Interviewer: The target is the HTH-type transcriptional regulator MalT from Methylobacterium oxalidis, possibly just one domain of it: MKEPQKILSLTPGILKLSDTFTHREKEIINCVLLGLSNREIASELFISENTVKTHLYNIYQKYGVRNRTSLLHKLNHKP

The starting binder is a nanobody: QVQLQESGGGLVQPGGSLRLSCAASGSISSINQMGWYRQAPGKQREQVATIDDDESPDYADSVKGRFTISRDNAKNTVYLQMNSLKPEDTAVYYCNAMILVSDDGAEHSWGQGTQVTVSS

Folding the sequences together gives this model.
């Protein structure tokens, strides 16, 4: 109840992301949806793998999930 | 453990500038990310800017183009240069250091906060 609940409407190939994510976080979320590994994300965005991990952790906290599998589930489905 | 010491807050007129500093000590080789968060009265704490150990910066949309985060690796210090300040930037600014301890876990260290007030 502390944050507004919104049912995300997902379109194929494109995710509409909330304003709580930074620009870099949105880029990483899109890479995750494309099925890229952390190493592939790091290569694609020209950042270190450790930086990918820190952004993913921050994304998990913002979405209230614990890992990549839960992130994908929440982004693609409703519980 | 990581200890953080902040400085540089204060009172400034709209359009003015301030530079915040955050010096890290302790287990600093383990730090993956440092950055600045802020909290205005009655609002949630929000991310302002971060910089990772590869020096990759990231910014909230509300400050992009006005604020610049940087680091001095020799001093283990992170700076936030705040230009074109607006009354909406008024908040307590907190330094944060993040250490990843697992694939899905992290430890955070926080500074005590420094007040930034933008008012005529």
């Amino acid at each position: 109840m502390k944050e507004p609940q919104k049912i995300l409407s997902l379109t194929p190939g494109i995710l509409k992301l909330s304003d709580t994510f930074t620009h870099r976080e949105k880029e990483i979320i899109n890479c995750v949806l494309l099925g890229l590994s952390n190493r592939e994300i790091a290569s694609e965005l020209f950042i270190s793998e450790n930086t990918v991990k820190t952004h993913l952790y921050n994304i998990y906290q913002k979405y209230g999930v614990r890992n990549r599998t839960s992130l994908l589930h929440k982004l693609n489905h409703k519980p | 453990q990581v200890q953080l010491q902040e400085s540089g807050g204060g009172l400034v007129q709209p359009g003015g500038s301030l530079r915040l500093s955050c010096a890290a000590s302790g287990s600093i080789s383990s730090i993956n990310q440092m950055g600045w968060y802020r909290q205005a009265p009655g609002k949630q704490r929000e991310q302002v800017a971060t910089i990772d150990d590869d020096e990759s910066p990231d910014y909230a949309d509300s400050v992009k183009g006005r604020f610049t985060i940087s680091r001095d690796n020799a001093k283990n210090t992170v700076y936030l240069q705040m230009n074109s300040l607006k009354p909406e930037d008024t908040a307590v600014y907190y330094c944060n250091a993040m250490i990843l301890v697992s694939d899905d876990g992290a430890e955070h260290s926080w500074g005590q906060g420094t007040q930034v007030t933008v008012s005529s």

Where does it sit?

Designer: Mainly on the target's helical stretch from Asn50 to Gln61, and on nearby loop residues such as Thr22 and Ser48. The binder's CDR2 lies by target Ser48 and Thr51, and its CDR3 covers target Tyr57. Numbering is sequential along each chain, not an antibody scheme. Every structure and outcome here is a computational prediction, with no assay behind it.

Interviewer: Call the best design so far the template, and compare each candidate with it. Swaps are always in the binder. Does Asp54Ile hurt or help?

Designer: It's predicted to hurt. Binder Asp54 hydrogen-bonds to target Ser48, including its backbone, and to Thr51. Isoleucine cannot make those bonds, which may be why the candidate has no reliable placement.

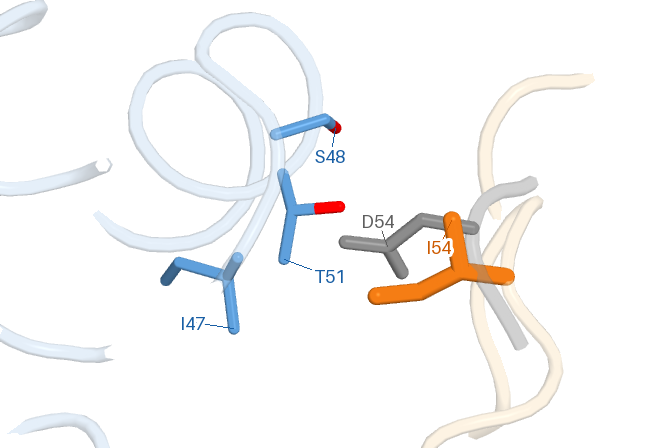
Asp54Ile beside target Ile47, Ser48 and Thr51, with the old side chain gray, the new one orange and target residues blue. These views use one predicted model apiece and draw its polar contacts as dashes; the description keeps to bonds found in a majority of the models.

Interviewer: How would you classify Asp52Tyr?

Designer: As affinity-enhancing in the prediction, so it becomes the template. The aspartate touches target Thr51 and hydrogen-bonds to Thr54. Tyrosine gives up that bond but rests against both threonines and His55, plausibly covering more of the helix. The pose also shifts, and binder Asp53 gains hydrogen bonds to target Asn50 and Thr51.

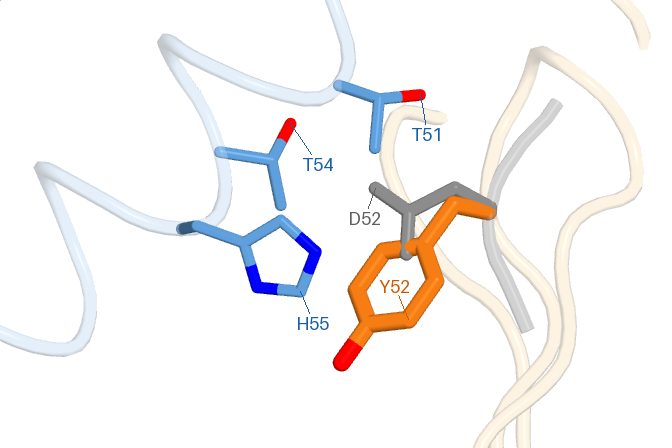
Asp52Tyr with target Thr51, Thr54 and His55.

Interviewer: Should I worry that Asp53Ile might wreck binding?

Designer: Binding is predicted to worsen, yes. Binder Asp53 hydrogen-bonds to target Ser48, Asn50 and Thr51, while isoleucine finds no lasting contact. Binder Tyr52 also loses both threonines. A new salt bridge from binder Glu55 to target Arg24 apparently doesn't compensate.

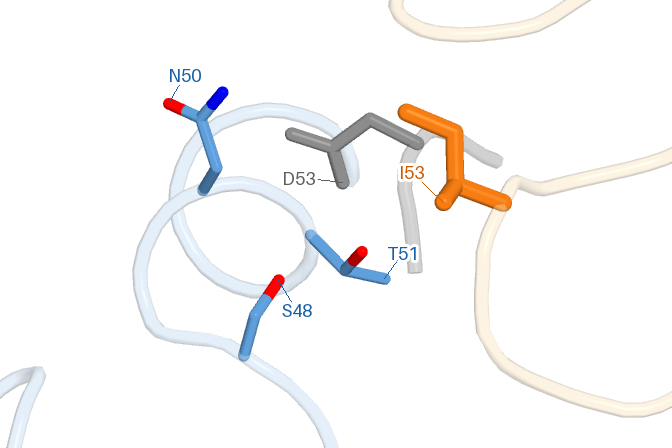
Asp53Ile with target Ser48, Asn50 and Thr51.

Interviewer: Your verdict on Asp53Arg, Asp54Asn and Gly105Asn together?

Designer: Strongly detrimental, as modelled, with no trustworthy pose. Both aspartates that bond to target Ser48 and Thr51 are replaced, whereas the glycine only grazes target Tyr57. I suspect the lost carboxylates, but the swaps can't be separated.

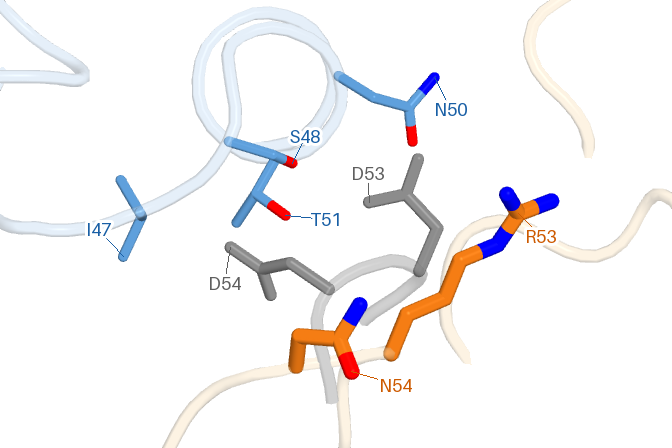
Asp54Asn and Asp53Arg with target Ile47, Ser48, Asn50 and Thr51.

Interviewer: Would Met34Ile with Asp104Tyr hurt how the binder sticks?

Designer: No, it's expected to help, and both join the template. Binder position 34 has no stable target contact either way. The aspartate at 104 lies against target Arg66, and the tyrosine only brushes Arg66 and Tyr57. Elsewhere, binder Gln47 gains a hydrogen bond to target Lys62, and binder Asp58 one to the backbone of target Arg24. The swapped residues' own contacts don't explain the gain.

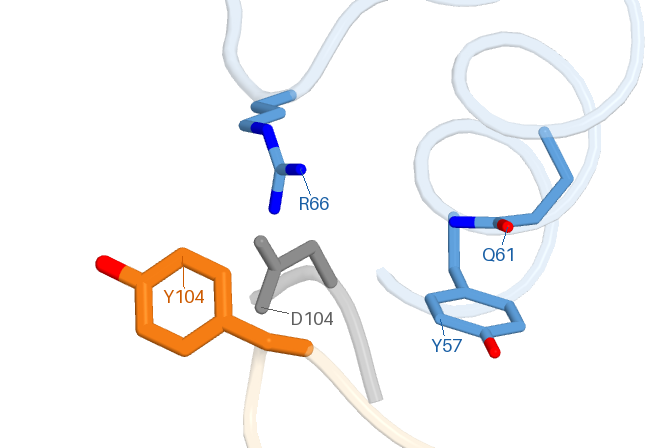
Asp104Tyr with target Tyr57, Gln61 and Arg66.

Interviewer: Do Ser56Thr, Asp58Tyr and Met98Leu together help or hurt?

Designer: Neither, by the prediction, so the template stands. Threonine skims target Ile47 and Thr51 as serine does, and leucine keeps methionine's contact with target Tyr57. Binder Asp58 hydrogen-bonds to target Thr22 and the Arg24 backbone, while tyrosine just leans on Thr22. Those bonds seem dispensable, or their loss is offset.

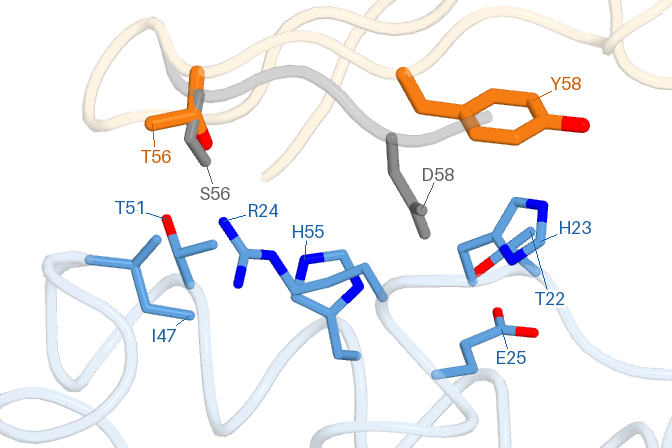
Asp58Tyr and Ser56Thr with target Thr22, Arg24, Ile47, Thr51 and His55.

Interviewer: Is Asp54Phe affinity-enhancing, affinity-reducing or neutral?

Designer: Sharply affinity-reducing, as computed. The aspartate's hydrogen bonds to target Ser48 and Thr51 give way to glancing contact with target Phe46 and Ile47. Binder Asp53 also loses its bond to target Asn50. As with isoleucine, a hydrophobic side chain seems a poor partner for these hydroxyl and backbone groups.

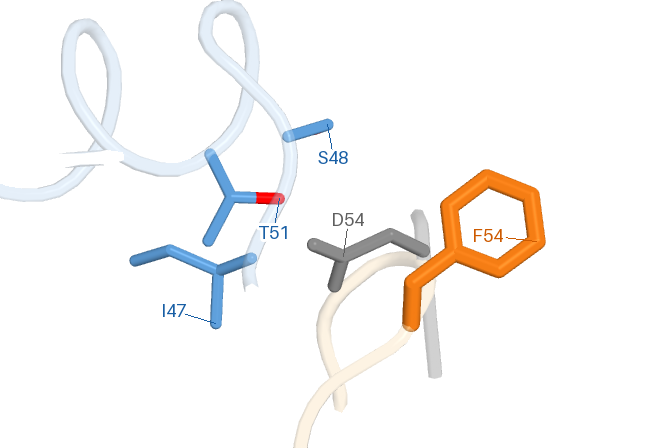
Asp54Phe with target Ile47, Ser48 and Thr51.

Interviewer: I'm worried about combining Asp58Tyr, Gly105Arg and His108Gln. Should I be?

Designer: No, predicted binding improves, and all three enter the template. Tyrosine again keeps only the contact with target Thr22. Arginine, like glycine, hardly reaches target Tyr57, and binder position 108 stays off the interface. Binder Asp53 trades a bond to target Asn50 for one to Ser48, and binder Leu100 gains contact with target Lys53. Similar changes appear in the earlier, neutral Asp58Tyr candidate, so the contacts leave this gain unexplained.

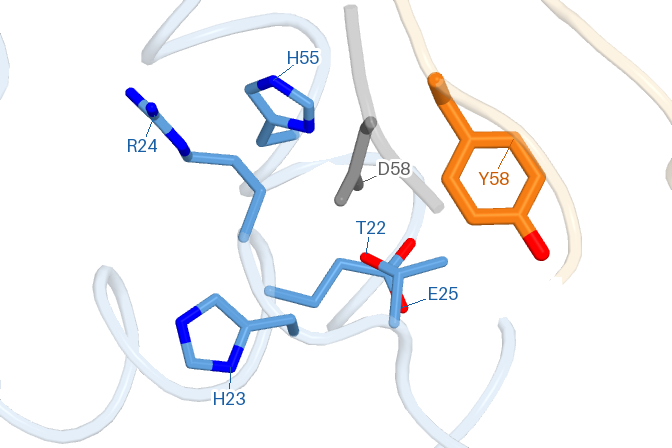
Asp58Tyr with target Thr22, His23, Arg24, Glu25 and His55.

Interviewer: What's the verdict on Ser56Thr, Met98Leu and Ile99Thr?

Designer: Neutral in the model, so none is kept. Binder position 56 still skims target Ile47 and Thr51, position 98 still meets target Tyr57, and position 99 has no steady partner before or after.

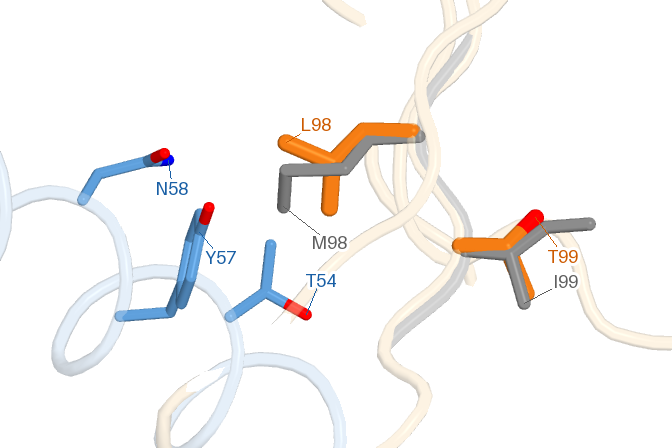
Met98Leu and Ile99Thr with target Thr54, Tyr57 and Asn58.

Interviewer: Would Tyr52Ser, Asp54Ser and Tyr104Trp hurt binding?

Designer: Yes, they're predicted to hurt badly, and no convincing complex emerges. Serine is probably too small to replace the ring across target Thr51, Thr54 and His55, or to reproduce the aspartate's bonds to Ser48 and Thr51. The tyrosine against target Arg66 changes too, so the blame can't be assigned.

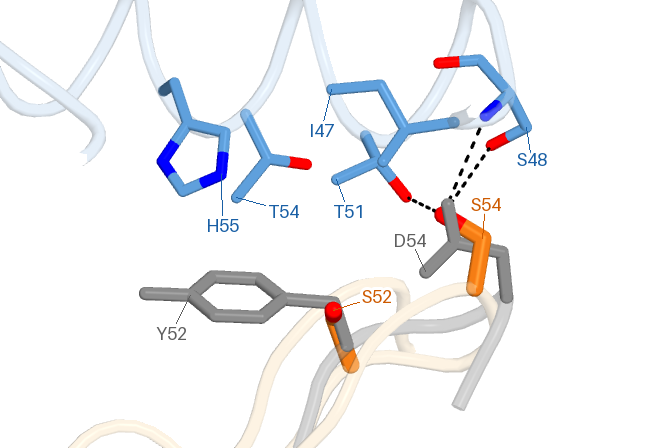
Asp54Ser and Tyr52Ser with target Ile47, Ser48, Thr51, Thr54 and His55.

Interviewer: Help or harm from Asn32Phe, Tyr104His and Arg105Tyr?

Designer: Substantial predicted harm, with no dependable pose. In the template, binder Asn32 touches target Thr54, binder Tyr104 lies against target Arg66, and binder Arg105 grazes target Tyr57. Phenylalanine might crowd the helix, but that's a guess. Leaving CDR2 intact evidently isn't enough.

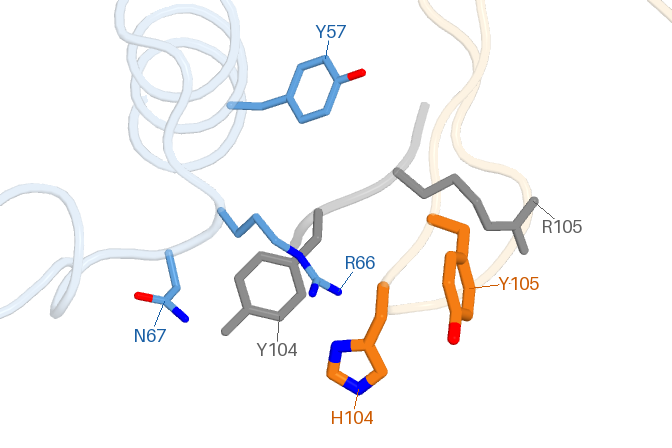
Arg105Tyr and Tyr104His, laid onto the template's pose, with target Tyr57, Arg66 and Asn67.

Interviewer: How does Ser56Thr classify on its own?

Designer: As neutral for predicted affinity, and the template stays. Both side chains only brush target Ile47 and Thr51, so the extra methyl group appears to add little.

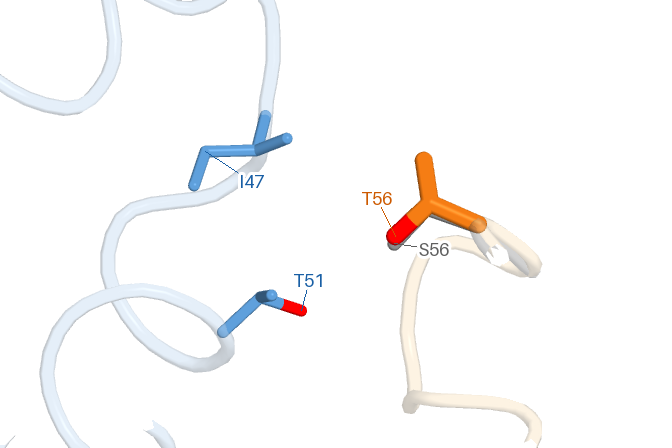
Ser56Thr with target Ile47 and Thr51.

Interviewer: Is there reason to worry about Tyr52Glu, Asp53Ile and Tyr58Ser?

Designer: Yes, binding is expected to be much weaker. Glutamate keeps contact with target Thr51 and His55 but misses Thr54. Isoleucine forfeits the hydrogen bonds to target Ser48 and Thr51, and serine scarcely reaches target Thr22. Asp53Ile is unfavorable alone on an earlier template, so it probably contributes.

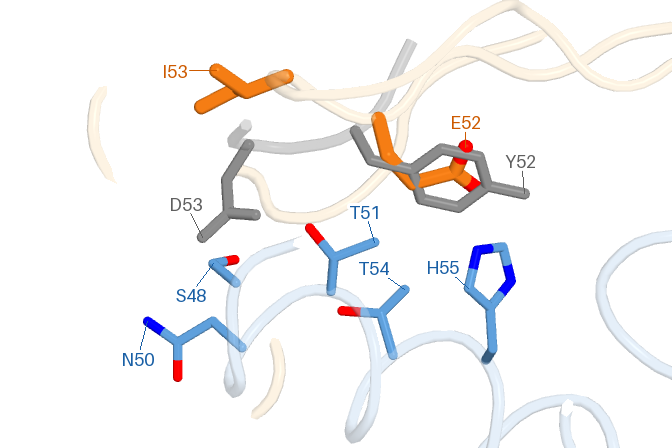
Tyr52Glu and Asp53Ile with target Ser48, Asn50, Thr51, Thr54 and His55.

Interviewer: And the verdict on Tyr52Phe, Asp53Asn and Asp54Asn?

Designer: Heavily detrimental in the prediction, which can't place the binder with confidence. The ring on target Thr51, Thr54 and His55 loses its hydroxyl, and the residues bonding to target Ser48 and Thr51 lose their charge. Asparagine replaces an acceptor oxygen with a donor group, so similar shape may not preserve those bonds. No swap is isolated, though.

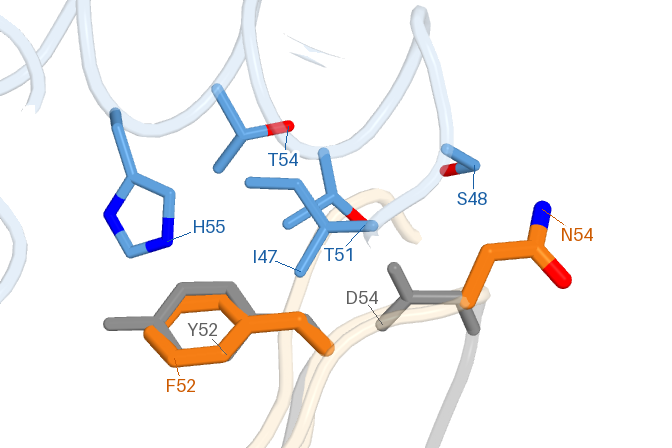
Tyr52Phe and Asp54Asn, laid onto the template's pose, with target Ile47, Ser48, Thr51, Thr54 and His55.

Interviewer: Would Ser56Thr, Pro57Thr and Met98Leu weaken the binder's hold?

Designer: No, they should help, according to the model, and this becomes the template. Binder Thr56 now settles against target Ile47, leucine keeps the contact with target Tyr57, and binder Asp53 regains its bond to target Asn50. Binder position 57 has no steady contact either way. The other two swaps appear in neutral candidates, so removing proline may let the loop seat better, but Pro57Thr isn't seen alone.

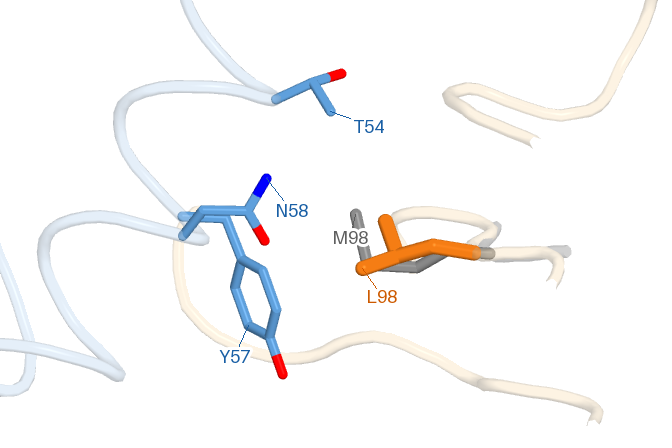
Met98Leu with target Thr54, Tyr57 and Asn58.

Interviewer: Does Asp54Glu with Leu100Glu help or hurt?

Designer: It's predicted to hurt greatly, leaving no credible pose. Glutamate at 54 keeps the charge but may be too long for the bonds to target Ser48 and Thr51. At 100, it puts a charge where leucine nestles against target Lys53, Thr54 and Tyr57, which could be costly even beside a lysine. Either swap could be responsible.

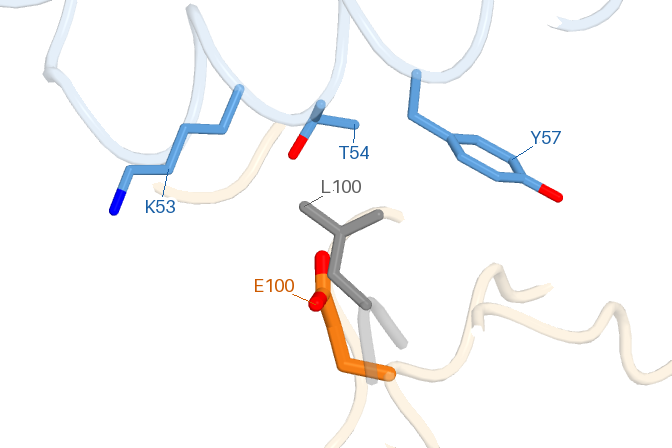
Leu100Glu, laid onto the template's pose, with target Lys53, Thr54 and Tyr57.

Interviewer: Which class does Tyr52Lys fall into?

Designer: Strongly affinity-reducing, by the computation, and the binder's placement becomes uncertain. This single swap removes the ring spanning target Thr51, Thr54 and His55. A flexible, positively charged chain presumably can't supply the same broad surface.

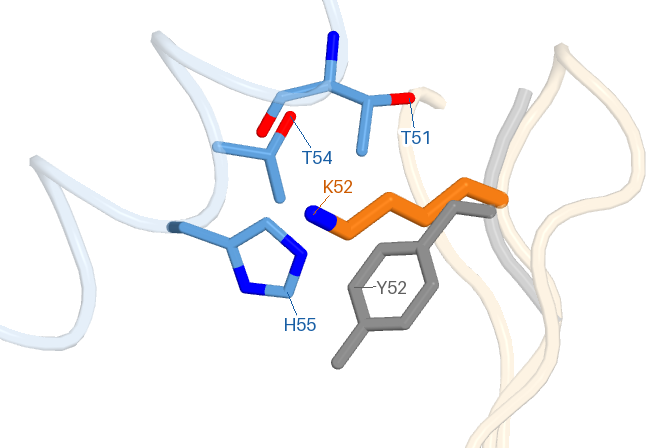
Tyr52Lys, laid onto the template's pose, with target Thr51, Thr54 and His55.

Interviewer: Should Asn32Tyr, Tyr52Trp and Tyr104Phe worry me?

Designer: Yes, predicted binding falls steeply, without a reliable pose. Binder Asn32 and Tyr52 both touch target Thr54, so enlarging both might overcrowd it. The ring against target Arg66 also loses its hydroxyl. The cause is unresolved, but keeping aromatics at 52 and 104 doesn't suffice.

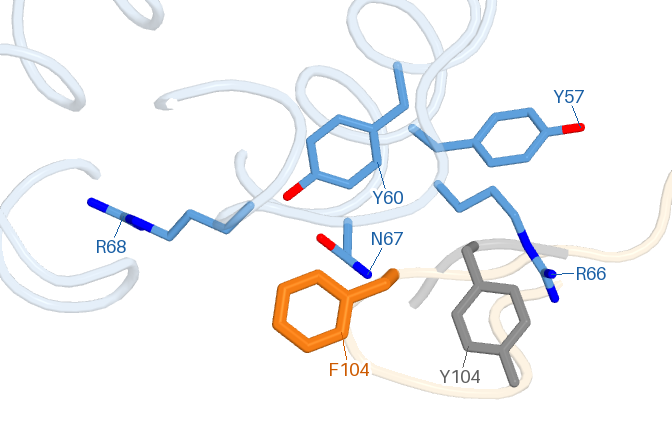
Tyr104Phe with target Tyr57, Tyr60, Arg66, Asn67 and Arg68.

Interviewer: Your verdict on Asp53Thr, Tyr58Gly and Arg105Trp?

Designer: Severely detrimental, as predicted. Threonine only grazes target Asn50 and Thr51, where aspartate hydrogen-bonds to both and to Ser48. Glycine loses target Thr22, and tryptophan touches target Tyr57 as faintly as arginine does. The lost bonds are a likely contributor, though the swaps come together.

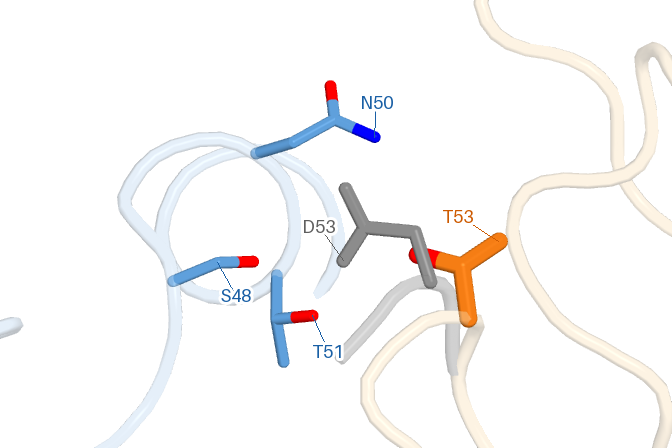
Asp53Thr with target Ser48, Asn50 and Thr51.

Interviewer: Which design comes out best overall?

Designer: The one carrying Met34Ile, Asp52Tyr, Ser56Thr, Pro57Thr, Asp58Tyr, Met98Leu, Asp104Tyr, Gly105Arg and His108Gln. It's predicted to bind far better than the start, with a confidently modelled interface.

Its sequence is: QVQLQESGGGLVQPGGSLRLSCAASGSISSINQIGWYRQAPGKQREQVATIYDDETTYYADSVKGRFTISRDNAKNTVYLQMNSLKPEDTAVYYCNALILVSDYRAEQSWGQGTQVTVSS

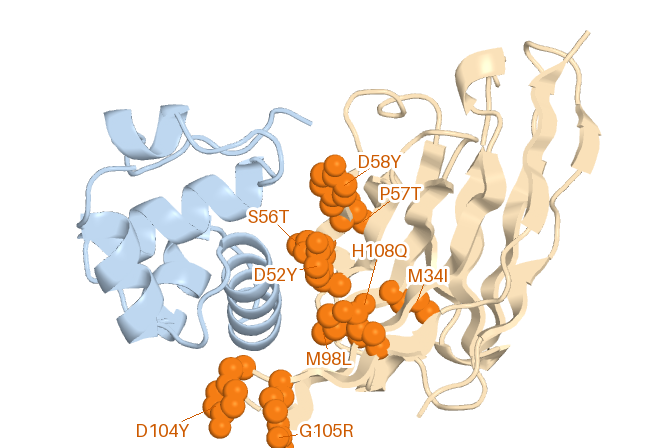
The whole final complex, with the target pale blue, the binder pale orange and side chains that differ from the start as orange spheres.

Interviewer: So what does this target want from a binder?

Designer: The predictions favor short, acidic hydrogen-bond acceptors at binder positions 53 and 54, facing target Ser48, Asn50 and Thr51. Beside them they favor tyrosine at 52, across target Thr51, Thr54 and His55. Single swaps support all three.

With less direct evidence, they favor nonpolar side chains around target Tyr57, supplied by binder Leu98, Leu100 and Ala106, with methionine also serving at 98. Binder Asn32 and Gln33 meet target Thr54, and Gln33 hydrogen-bonds to target Asn58. At the edges, binder Thr56, Tyr58 and Tyr104 rest against target Ile47, Thr22 and Arg66 respectively, though none earns individual credit.

The predictions argue against hydrophobic replacements for binder Asp53 or Asp54, and against lysine at 52. Aromatics at binder position 32 and glutamate at 100 also warrant caution, though they appear only alongside other swaps.